# An antibody Fv against a type 1 glutamine amidotransferase

The target is a type 1 glutamine amidotransferase from Rhodobacterales: MPVWAVVDGEFPDSVEACDGWLVTGSPLGAYEDHAFIPRLEAFLREIRAAGRPLVGICFGHQIIAQAFGGRVIRHPGGIKIGRQSYEVEGLGRLALNAWHGDQVVEVPEGAEIIATGEDVPVGAMRIGDRVLTLQTHPEMTNACLLGLVDLRRDTGIFAPGQVEAAEAAADEPVDSARAAEWIGDFYRRALAG

The starting Fv, numbered sequentially along each chain: VH: QVHLQQSGAELLRPGTSVKMSCKASGYNSDSYDDGWTKQRPGHGLEWIGDIIQLFDFVNYNEKFKGKATLTADKSSSTAYMQFSSLTSEDSAIYYCARHLQESFTKKLKMYWGQGTSVTVSS VL: DIILTQDELSNPVTSGESVSISCRSSKSLVFDYGVLYLNWFLQRPGQSPQLLIYLADFRDSGVSDRFSGSGSGTDFTLEISRVKAEDVGVYYCQQDSLYSETFGGGTKLEIK

Modelled complex:
Amino acid sequence: MPVWAVVDGEFPDSVEACDGWLVTGSPLGAYEDHAFIPRLEAFLREIRAAGRPLVGICFGHQIIAQAFGGRVIRHPGGIKIGRQSYEVEGLGRLALNAWHGDQVVEVPEGAEIIATGEDVPVGAMRIGDRVLTLQTHPEMTNACLLGLVDLRRDTGIFAPGQVEAAEAAADEPVDSARAAEWIGDFYRRALAG
Amino acid sequence: QVHLQQSGAELLRPGTSVKMSCKASGYNSDSYDDGWTKQRPGHGLEWIGDIIQLFDFVNYNEKFKGKATLTADKSSSTAYMQFSSLTSEDSAIYYCARHLQESFTKKLKMYWGQGTSVTVSS
Amino acid sequence: DIILTQDELSNPVTSGESVSISCRSSKSLVFDYGVLYLNWFLQRPGQSPQLLIYLADFRDSGVSDRFSGSGSGTDFTLEISRVKAEDVGVYYCQQDSLYSETFGGGTKLEIK
């Protein structure tokens, strides 16, 4: 599977390089240098115009929303971390790990909101049958979450008790396998049509 | 241009309550937070709390929990703050501010009202 | 809770000089993605606070380039070059974690 580090200026030559596309979040993703963002947004619009399947997670959810006319702001209730419950259209409840300081507050024209969570009005969205995005990290294990918490626990970004709540919730399993199947099913349907 | 107009000065007796308002006018379609700040004469600025209208959720400074009540009316673009059980320590100017931090542009949209003077006579 | 500490300026400043105003945070203000949520305000006599600097070093629209901000996790500075009479007032730093906000105690700038 080809990978391009767009934050380092690495971009595919064209949308024909792959049959389907995934945009992920970087654990080290910094918004301070914005040079890659307009170029990434332009490439995302090319993917959509070509009708190619496109999935975004975390940062990918946000940048796809913005590229297609939505709006992303700093998370109104502070950073969202740890095991969160999402009501997902057609799947019911999924528990997944979150780690985001921003969120989508306006979806693009034509988008459907297909998942919501506590203080997350756009937990996931779909645009037609070719675009699927979700705010959470379906790949994030409880061990990974706890590692991130340990790295950042002594900063001012967490409300009192927030770290402890996230650590306690990490005793419960997350639905990563169900989320992976959901994303896989999306790609299979989009490529078949 | 967004303009925040706060309600007029209040002269009140100890033990009573006051409810002050902050009305926004101009173009204001964004998902803003409305914050309230206290400034006693000769003192600095002290944050009271923010109302996050998108979720109808309020963050309070612990010092003001139970004392201040923040509400909003989205249809009239007006935020409210009520102070209960007034004492002379509540004599101050109270400012409202409306703000939104955009993620990718890093732009901060922020607007302040002119302040509401509250005097609690003993 | 996050505590912001601002030092006092010892004496009035001569018009045309440069001045530095400090703000120290009890905890790191580095948010996700390396962003520093620290703002600077000027409150002129009898007026509402005016935003000058946000995200530690971004000037608000219409603010003179005589104002600049800098800082790292806990230590922040507002620099004012060629101080003018219109700069008189109290300067506040503010952190905004959205679950909590804190103002510094203020630094008064006087001319002459």
């Amino acid at each position: 599977m080809p990978v391009w580090a767009v934050v380092d200026g690495e971009f595919p030559d064209s949308v024909e390089a792959c049959d389907g596309w995934l945009v992920t979040g970087s654990p080290l993703g910094a918004y301070e240098d914005h040079a890659f963002i307009p170029r990434l947004e332009a490439f995302l619009r090319e993917i959509r115009a070509a009708g190619r399947p496109l999935v975004g997670i975390c940062f990918g959810h946000q940048i796809i929303a913005q590229a297609f006319g939505g709006r992303v702001i700093r998370h109104p209730g502070g950073i969202k971390i740890g095991r969160q419950s999402y009501e997902v259209e057609g799947l019911g409840r999924l528990a997944l790990n979150a780690w985001h300081g921003d969120q989508v507050v306006e979806v693009p024209e034509g988008a459907e909101i297909i998942a919501t969570g506590e203080d997350v009005p756009v937990g996931a969205m779909r645009i037609g049958d070719r675009v699927l995005t979700l705010q959470t990290h379906p790949e994030m294990t409880n061990a990974c979450l706890l590692g991130l918490v340990d790295l950042r626990r002594d900063t001012g970004i967490f409300a009192p008790g927030q770290v402890e709540a996230a650590e306690a919730a990490a005793d419960e399993p997350v639905d990563s396998a169900r989320a992976a199947e959901w994303i896989g099913d999306f790609y299979r349907r989009a490529l078949a049509g | 241009q967004v303009h925040l107009q706060q309600s007029g000065a209040e002269l009140l007796r100890p033990g009573t309550s006051v409810k002050m308002s902050c009305k926004a006018s101009g173009y204001n379609s964004d998902s803003y937070d409305d914050g309230w700040t206290k400034q006693r004469p000769g003192h600095g600025l002290e944050w009271i709390g923010d109302i996050i209208q998108l979720f109808d959720f309020v963050n309070y400074n612990e010092k003001f929990k139970g004392k201040a009540t923040l509400t909003a009316d989205k249809s009239s673009s007006t935020a409210y703050m009520q102070f209960s059980s007034l004492t002379s320590e509540d004599s101050a100017i109270y400012y409202c501010a409306r703000h939104l931090q955009e993620s990718f542009t890093k732009k901060l949209k922020m607007y302040w009202g002119q302040g509401t003077s509250v005097t609690v006579s003993s | 809770d996050i505590i912001l500490t601002q030092d006092e300026l010892s004496n009035p400043v001569t018009s045309g000089e440069s001045v530095s105003i400090s703000c120290r945070s009890s905890k790191s203000l580095v948010f996700d993605y390396g962003v520093l949520y620290l703002n600077w305000f000027l409150q002129r006599p009898g007026q509402s606070p005016q935003l000058l600097i946000y995200l530690a070093d971004f000037r608000d629209s219409g603010v003179s380039d005589r104002f600049s901000g800098s800082g790292s996790g806990t230590d922040f500075t507002l620099e004012i070059s060629r101080v003018k009479a219109e700069d008189v007032g109290v300067y506040y730093c503010q952190q905004d974690s959205l679950y909590s906000e804190t103002f510094g105690g203020g630094t008064k700038l006087e001319i002459k």

Every structure and effect described here is a computed prediction, and none is measured.

## Around target I73 and G156

The first mutant combines VH D30G, S31K and L100N. VH D30 forms a salt bridge with target R71, though near the like-charged E106; VH S31 grazes target I73, and VH L100 packs against it. Predicted affinity decreases. No reliable pose emerges, so losing the salt bridge, adding a charge or removing hydrophobic packing could each be responsible.

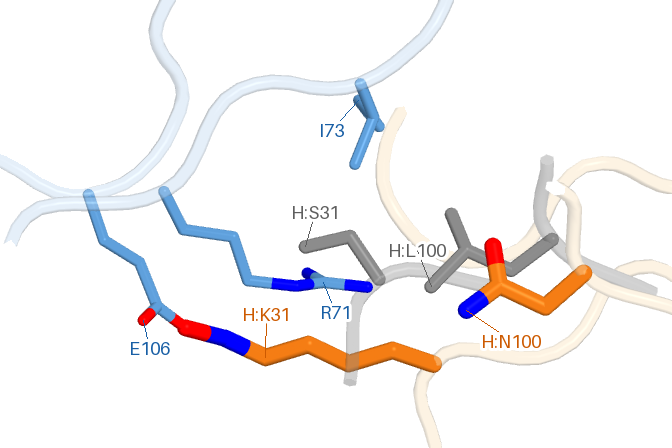
VH S31K and L100N near target R71, I73 and E106, with old side chains gray, new ones orange and target residues blue. In every panel, a dashed line is a polar contact in that particular model; the text goes by what most predictions agree on, which may be fewer bonds.

VH L100N now accompanies VL K27L and F31G. In CDR-L1, K27 rests against target G156, while F31 packs on target I157 and hydrogen-bonds through its backbone to R152. This mutant is predicted to bind far worse than the starting design. Again the pose is uncertain. Losing two hydrophobic side chains is a plausible cause, but no replacement is tested alone.

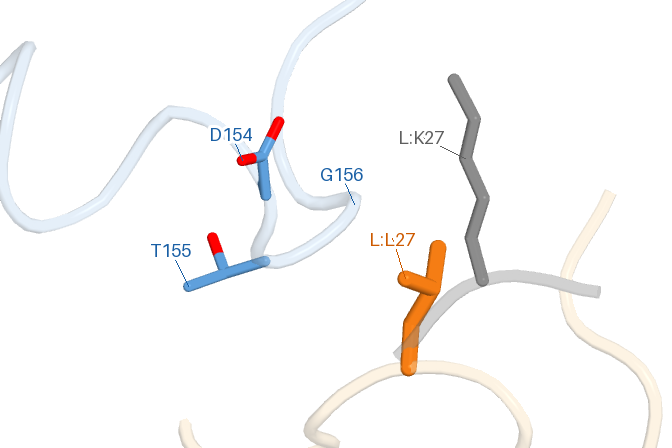
VL K27L beside target D154, T155 and G156.

## Near target V105 and H34

Next come VH L54Q with VL F31Y and Y33P. VH L54 lies against target V105, VL F31 contacts target R152 and I157, and VL Y33 packs on target Y31. Predicted affinity is essentially unchanged, so the starting design remains the current lead. VH Q54 hydrogen-bonds to the target V105 backbone, VL Y31 adds a bond to the target G101 backbone, and VL P33 touches target A30. New polar contacts may simply offset lost packing.

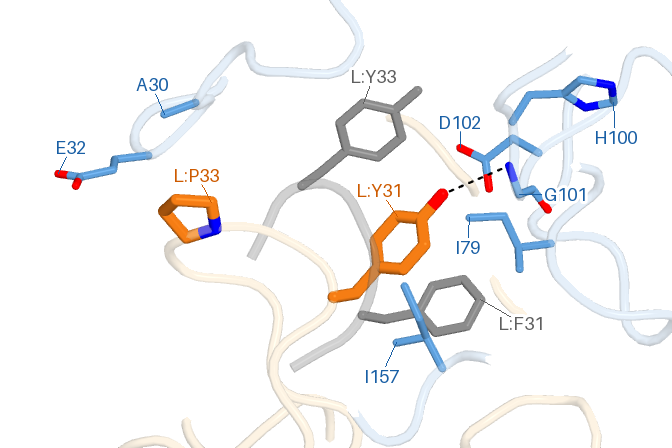
VL F31Y and Y33P with target A30, G101 and I157.

VL V35F enlarges a CDR-L1 residue that has no steady contact with the target. The mutant outperforms the current lead in silico and takes its place. The ring packs against target H34, probably reaching a surface that valine is too short to cover, and VL L98 gains contact with target H75.

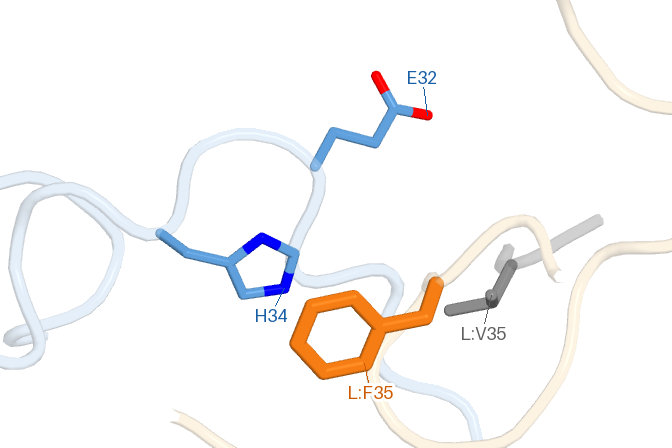
VL V35F next to target E32 and H34.

## Around target V72, F59 and D119

On this background, VH S31I and S103L join VL D96T. VH S31 only brushes target R71, I73 and V105. VH S103, in CDR-H3, pairs backbone to backbone with target V72, packs on V72 and D102, and hydrogen-bonds to D102 and the I73 backbone. The VL D96 backbone bonds to target R74. Predicted affinity increases greatly, and all three replacements enter the current lead.

VH I31 now packs on target V105. VH L103 gives up serine's side-chain bonds but keeps the pairing and packing, and VL T96 keeps its backbone bond. Elsewhere, VH N59 bonds to the target P76 backbone and VH E62 reaches target P160. More hydrophobic burial around a preserved backbone match may explain the gain, though the credit cannot be divided.

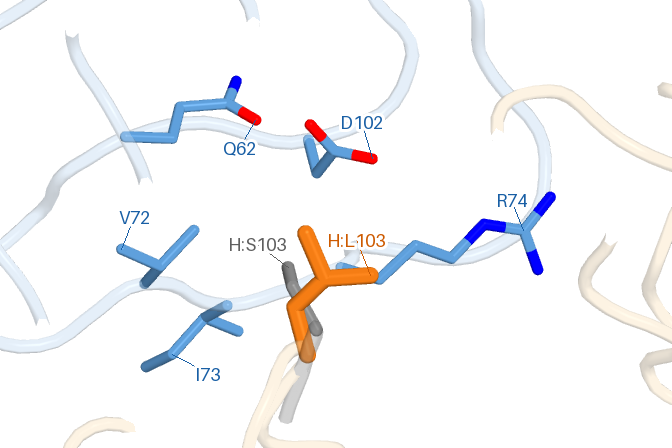
VH S103L among target V72, I73, R74 and D102.

VL Y33D replaces a tyrosine that, in the current lead, packs on target Y31 and F59 and bonds through its backbone to H34. The mutant is predicted to bind much worse. It has no dependable pose. Since proline was tolerated in an earlier combination, the likely problem is a negative charge beside aromatic residues, rather than loss of the ring alone.

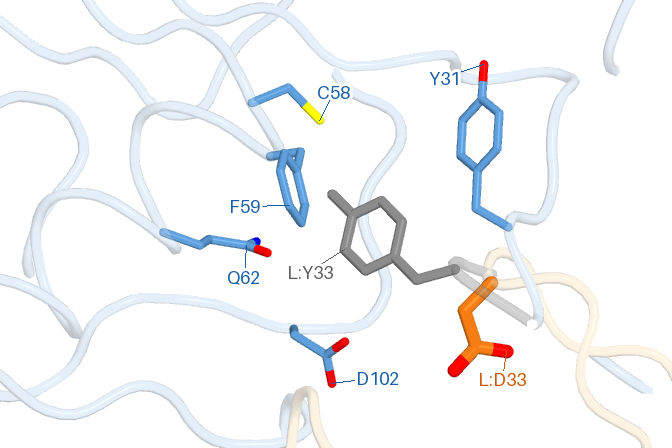
VL Y33D near target Y31, F59 and D102.

VH F55H alters a CDR-H2 ring lying against target D119 and P121. In silico, the mutant performs about as well as the current lead, which stays. Histidine still packs on target D119 and hydrogen-bonds to its backbone and to Q103, apparently making up for the lost P121 contact.

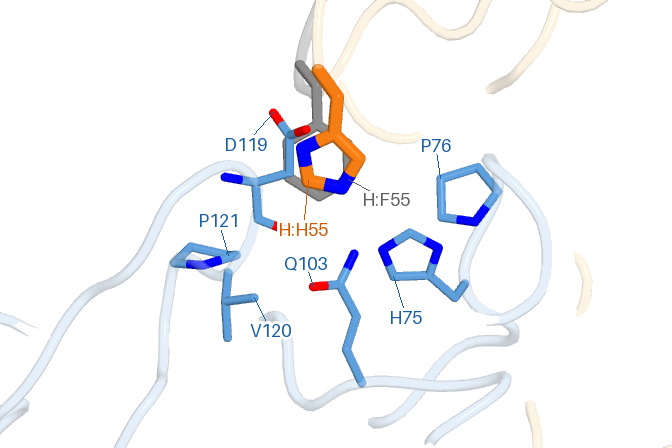
VH F55H with target Q103, D119 and P121.

## Around target R74 and H75

VL G34K, Y37Q and T96P arrive together. VL G34 skims target Y31 and H34, while VL Y37 packs on target R74 and the VL T96 backbone bonds to it. Predicted affinity decreases sharply. The pose shifts, and none of the new residues holds a steady contact. Disturbing the grip on target R74 or the shape of CDR-L1 could account for this.

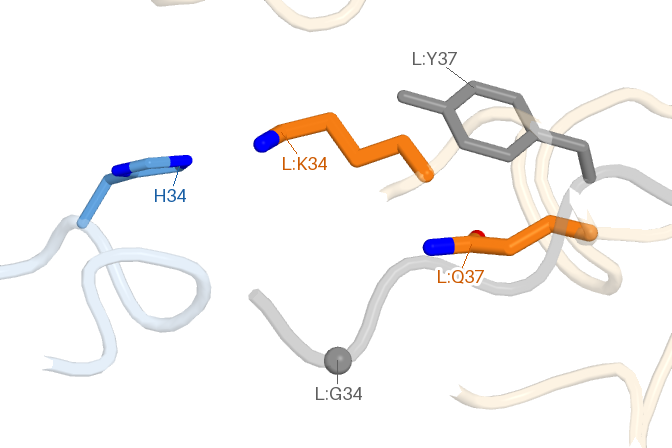
VL G34K and Y37Q near target H34, with the old binder laid onto the new pose.

VH Q101E changes a CDR-H3 residue whose backbone pairs with that of target R74. This mutant underperforms badly in silico. Yet glutamate keeps the pairing and adds packing and a salt bridge with R74, while VL F31 loses contact with target R74 and G101. The contacts do not readily explain so large a drop; stripping water from the carboxylate may cost more than the bridge returns.

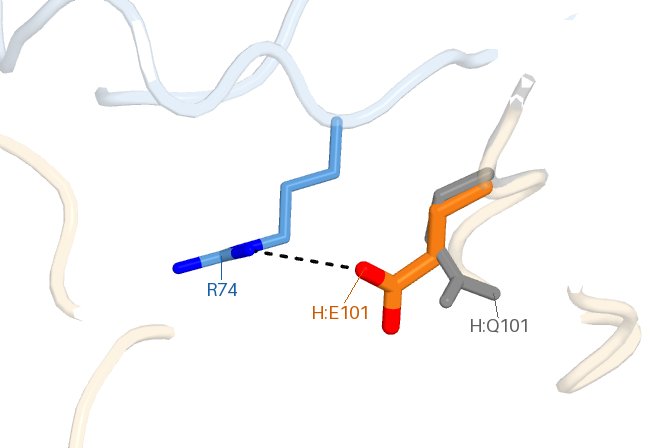
VH Q101E beside target R74.

The next mutant carries VH L54Y with VL D32L and Y33D. VH L54 touches target V105, VL D32 hydrogen-bonds to target W99 and forms a salt bridge with R152, and VL Y33 contacts target Y31, H34 and F59. It is predicted to bind worse. In a shifted pose, VH Y54 spreads across target R71, I73, V105 and E106, VL L32 packs around target I79 and W99, and VL D33 pairs with target R74. These contacts seemingly cannot replace the original ones.

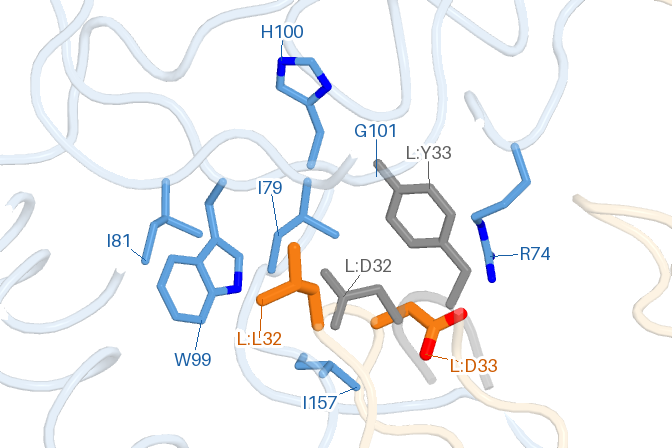
VL D32L and Y33D with target R74, I79 and W99.

VH D33E lengthens a CDR-H1 side chain that hydrogen-bonds to target H75. Predicted affinity decreases. Glutamate merely grazes target R74 and P76, and the bond from VH N59 to target P76 also disappears. With the charge unchanged, side-chain length is the likely issue.

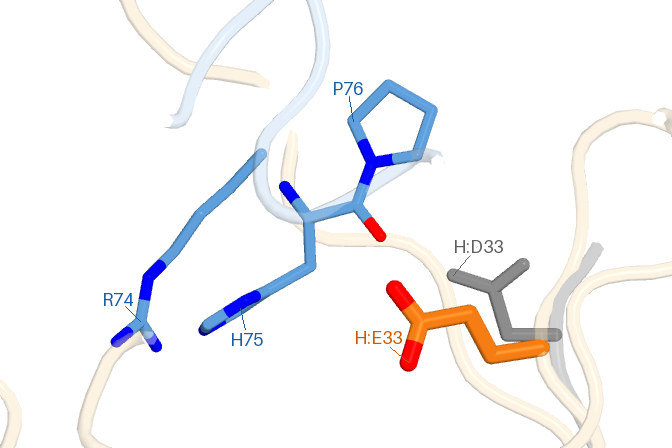
VH D33E near target R74, H75 and P76.

## Around target W99 and the G156 loop

VH I52F is combined with VL D32L and Y37M. VH I52 packs on target H75, VL D32 engages target W99 and R152, and VL Y37 lies against target R74. The mutant underperforms the current lead in silico. VH F52 contacts target P76 instead, VL M37 stays on target R74, and VL L32 packs on target I79, W99 and H100. Losing the R152 salt bridge may matter, as may VH L103 slipping off target V72.

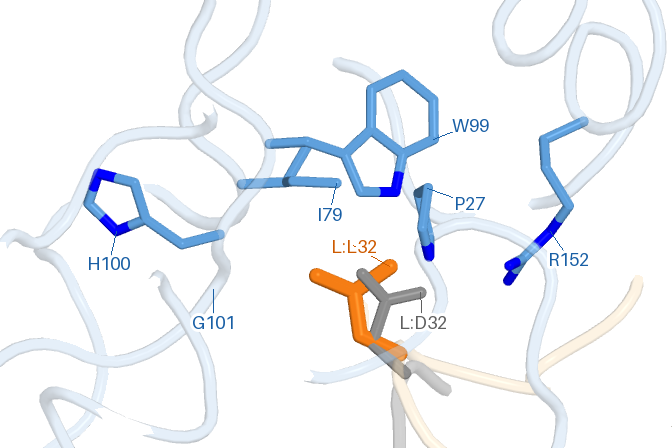
VL D32L among target I79, W99, H100 and R152.

VL G34I puts a branched side chain where glycine barely reaches target Y31 and H34. Predicted affinity decreases steeply. Isoleucine packs on target I157, but VH N59, E62 and K106 all lose interactions. Together with the lysine mutant, this suggests that CDR-L1 needs glycine's small size or backbone freedom here.

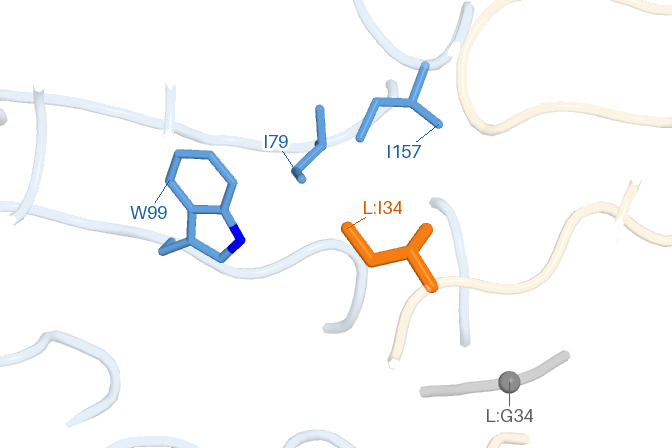
VL G34I with target I79, W99 and I157, the old binder laid onto the new pose.

VH I52F and VL D32L return, this time with VH Q101E. The original residues contact target H75, W99 and R152, and the R74 backbone, respectively. The mutant is predicted to bind far worse. VH F52 again meets target P76, VL L32 packs on target I79 and H100, and VH E101 forms its salt bridge with target R74 but loses the backbone pairing. Given its effect alone, VH Q101E probably contributes to the drop.

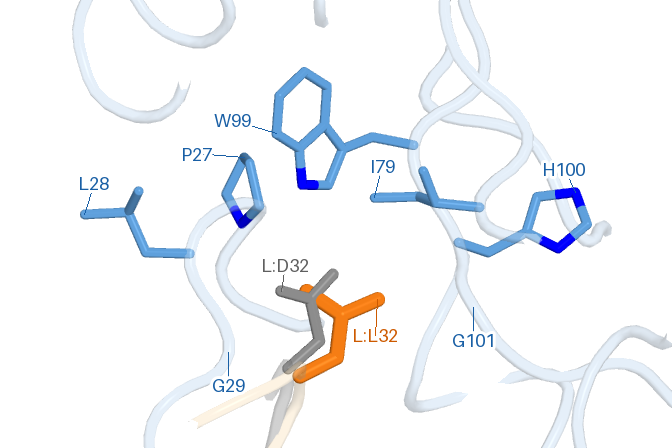
VL D32L near target I79, W99 and H100.

VL Y99F removes the hydroxyl from a CDR-L3 residue that packs on target F158, A159 and P160 and pairs backbone to backbone with G156. It underperforms in silico. The packing survives, but the pairing and the bond from VH N59 to target P76 vanish. The hydroxyl makes neither bond, so any role in positioning the loop would be indirect.

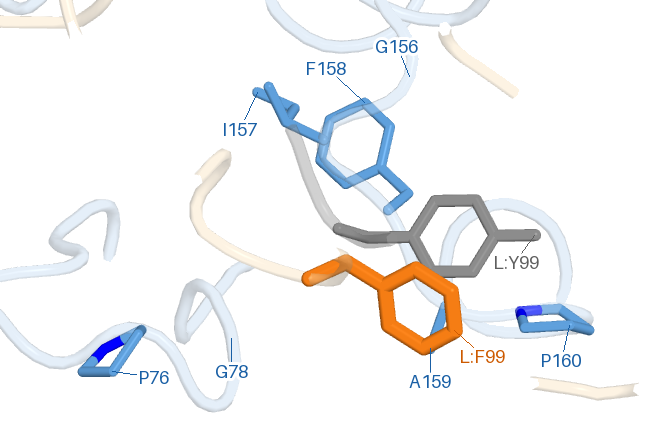
VL Y99F against target G156, F158, A159 and P160.

## The interface as a whole

The best design carries VH S31I and S103L with VL V35F and D96T. It is predicted to bind far better than the starting Fv, with a confidently modelled interface: VH: QVHLQQSGAELLRPGTSVKMSCKASGYNSDIYDDGWTKQRPGHGLEWIGDIIQLFDFVNYNEKFKGKATLTADKSSSTAYMQFSSLTSEDSAIYYCARHLQELFTKKLKMYWGQGTSVTVSS VL: DIILTQDELSNPVTSGESVSISCRSSKSLVFDYGFLYLNWFLQRPGQSPQLLIYLADFRDSGVSDRFSGSGSGTDFTLEISRVKAEDVGVYYCQQTSLYSETFGGGTKLEIK

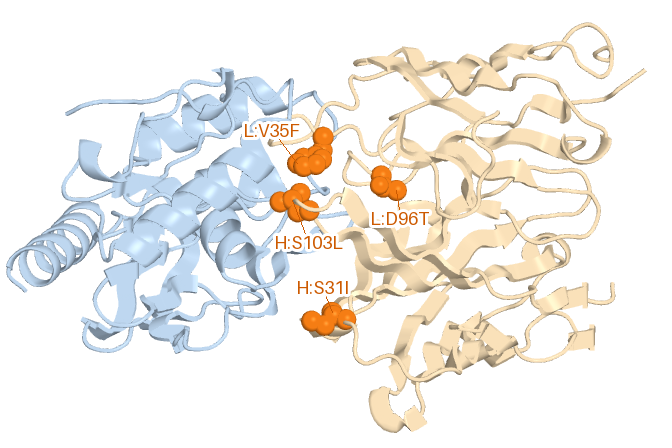
The final complex, with the target pale blue, the binder pale orange and changed side chains as orange spheres.

The predictions favor backbone pairing from VH 101 and 103 to target R74 and V72, with a neutral glutamine at VH 101. Beside them, VH F104, never varied, packs among target I37, F59, Q62, I63, Q66 and V72. They also favor phenylalanine at VL 35 against target H34 and, as a group, hydrophobic VH I31 and L103 with VL T96.

The modelled interface prefers the short aspartate at VH 33 for target H75, glycine at VL 34, and tyrosine at VL 99 on the target G156 loop. VL D32 and VH L100 also seem worth keeping, although they were replaced only in combinations. VH 55 accepts either phenylalanine or histidine.

The predictions argue against acidic residues at VH 101 or VL 33, bulk at VL 34, and new contacts gained at the expense of existing ones around target V72 to P76.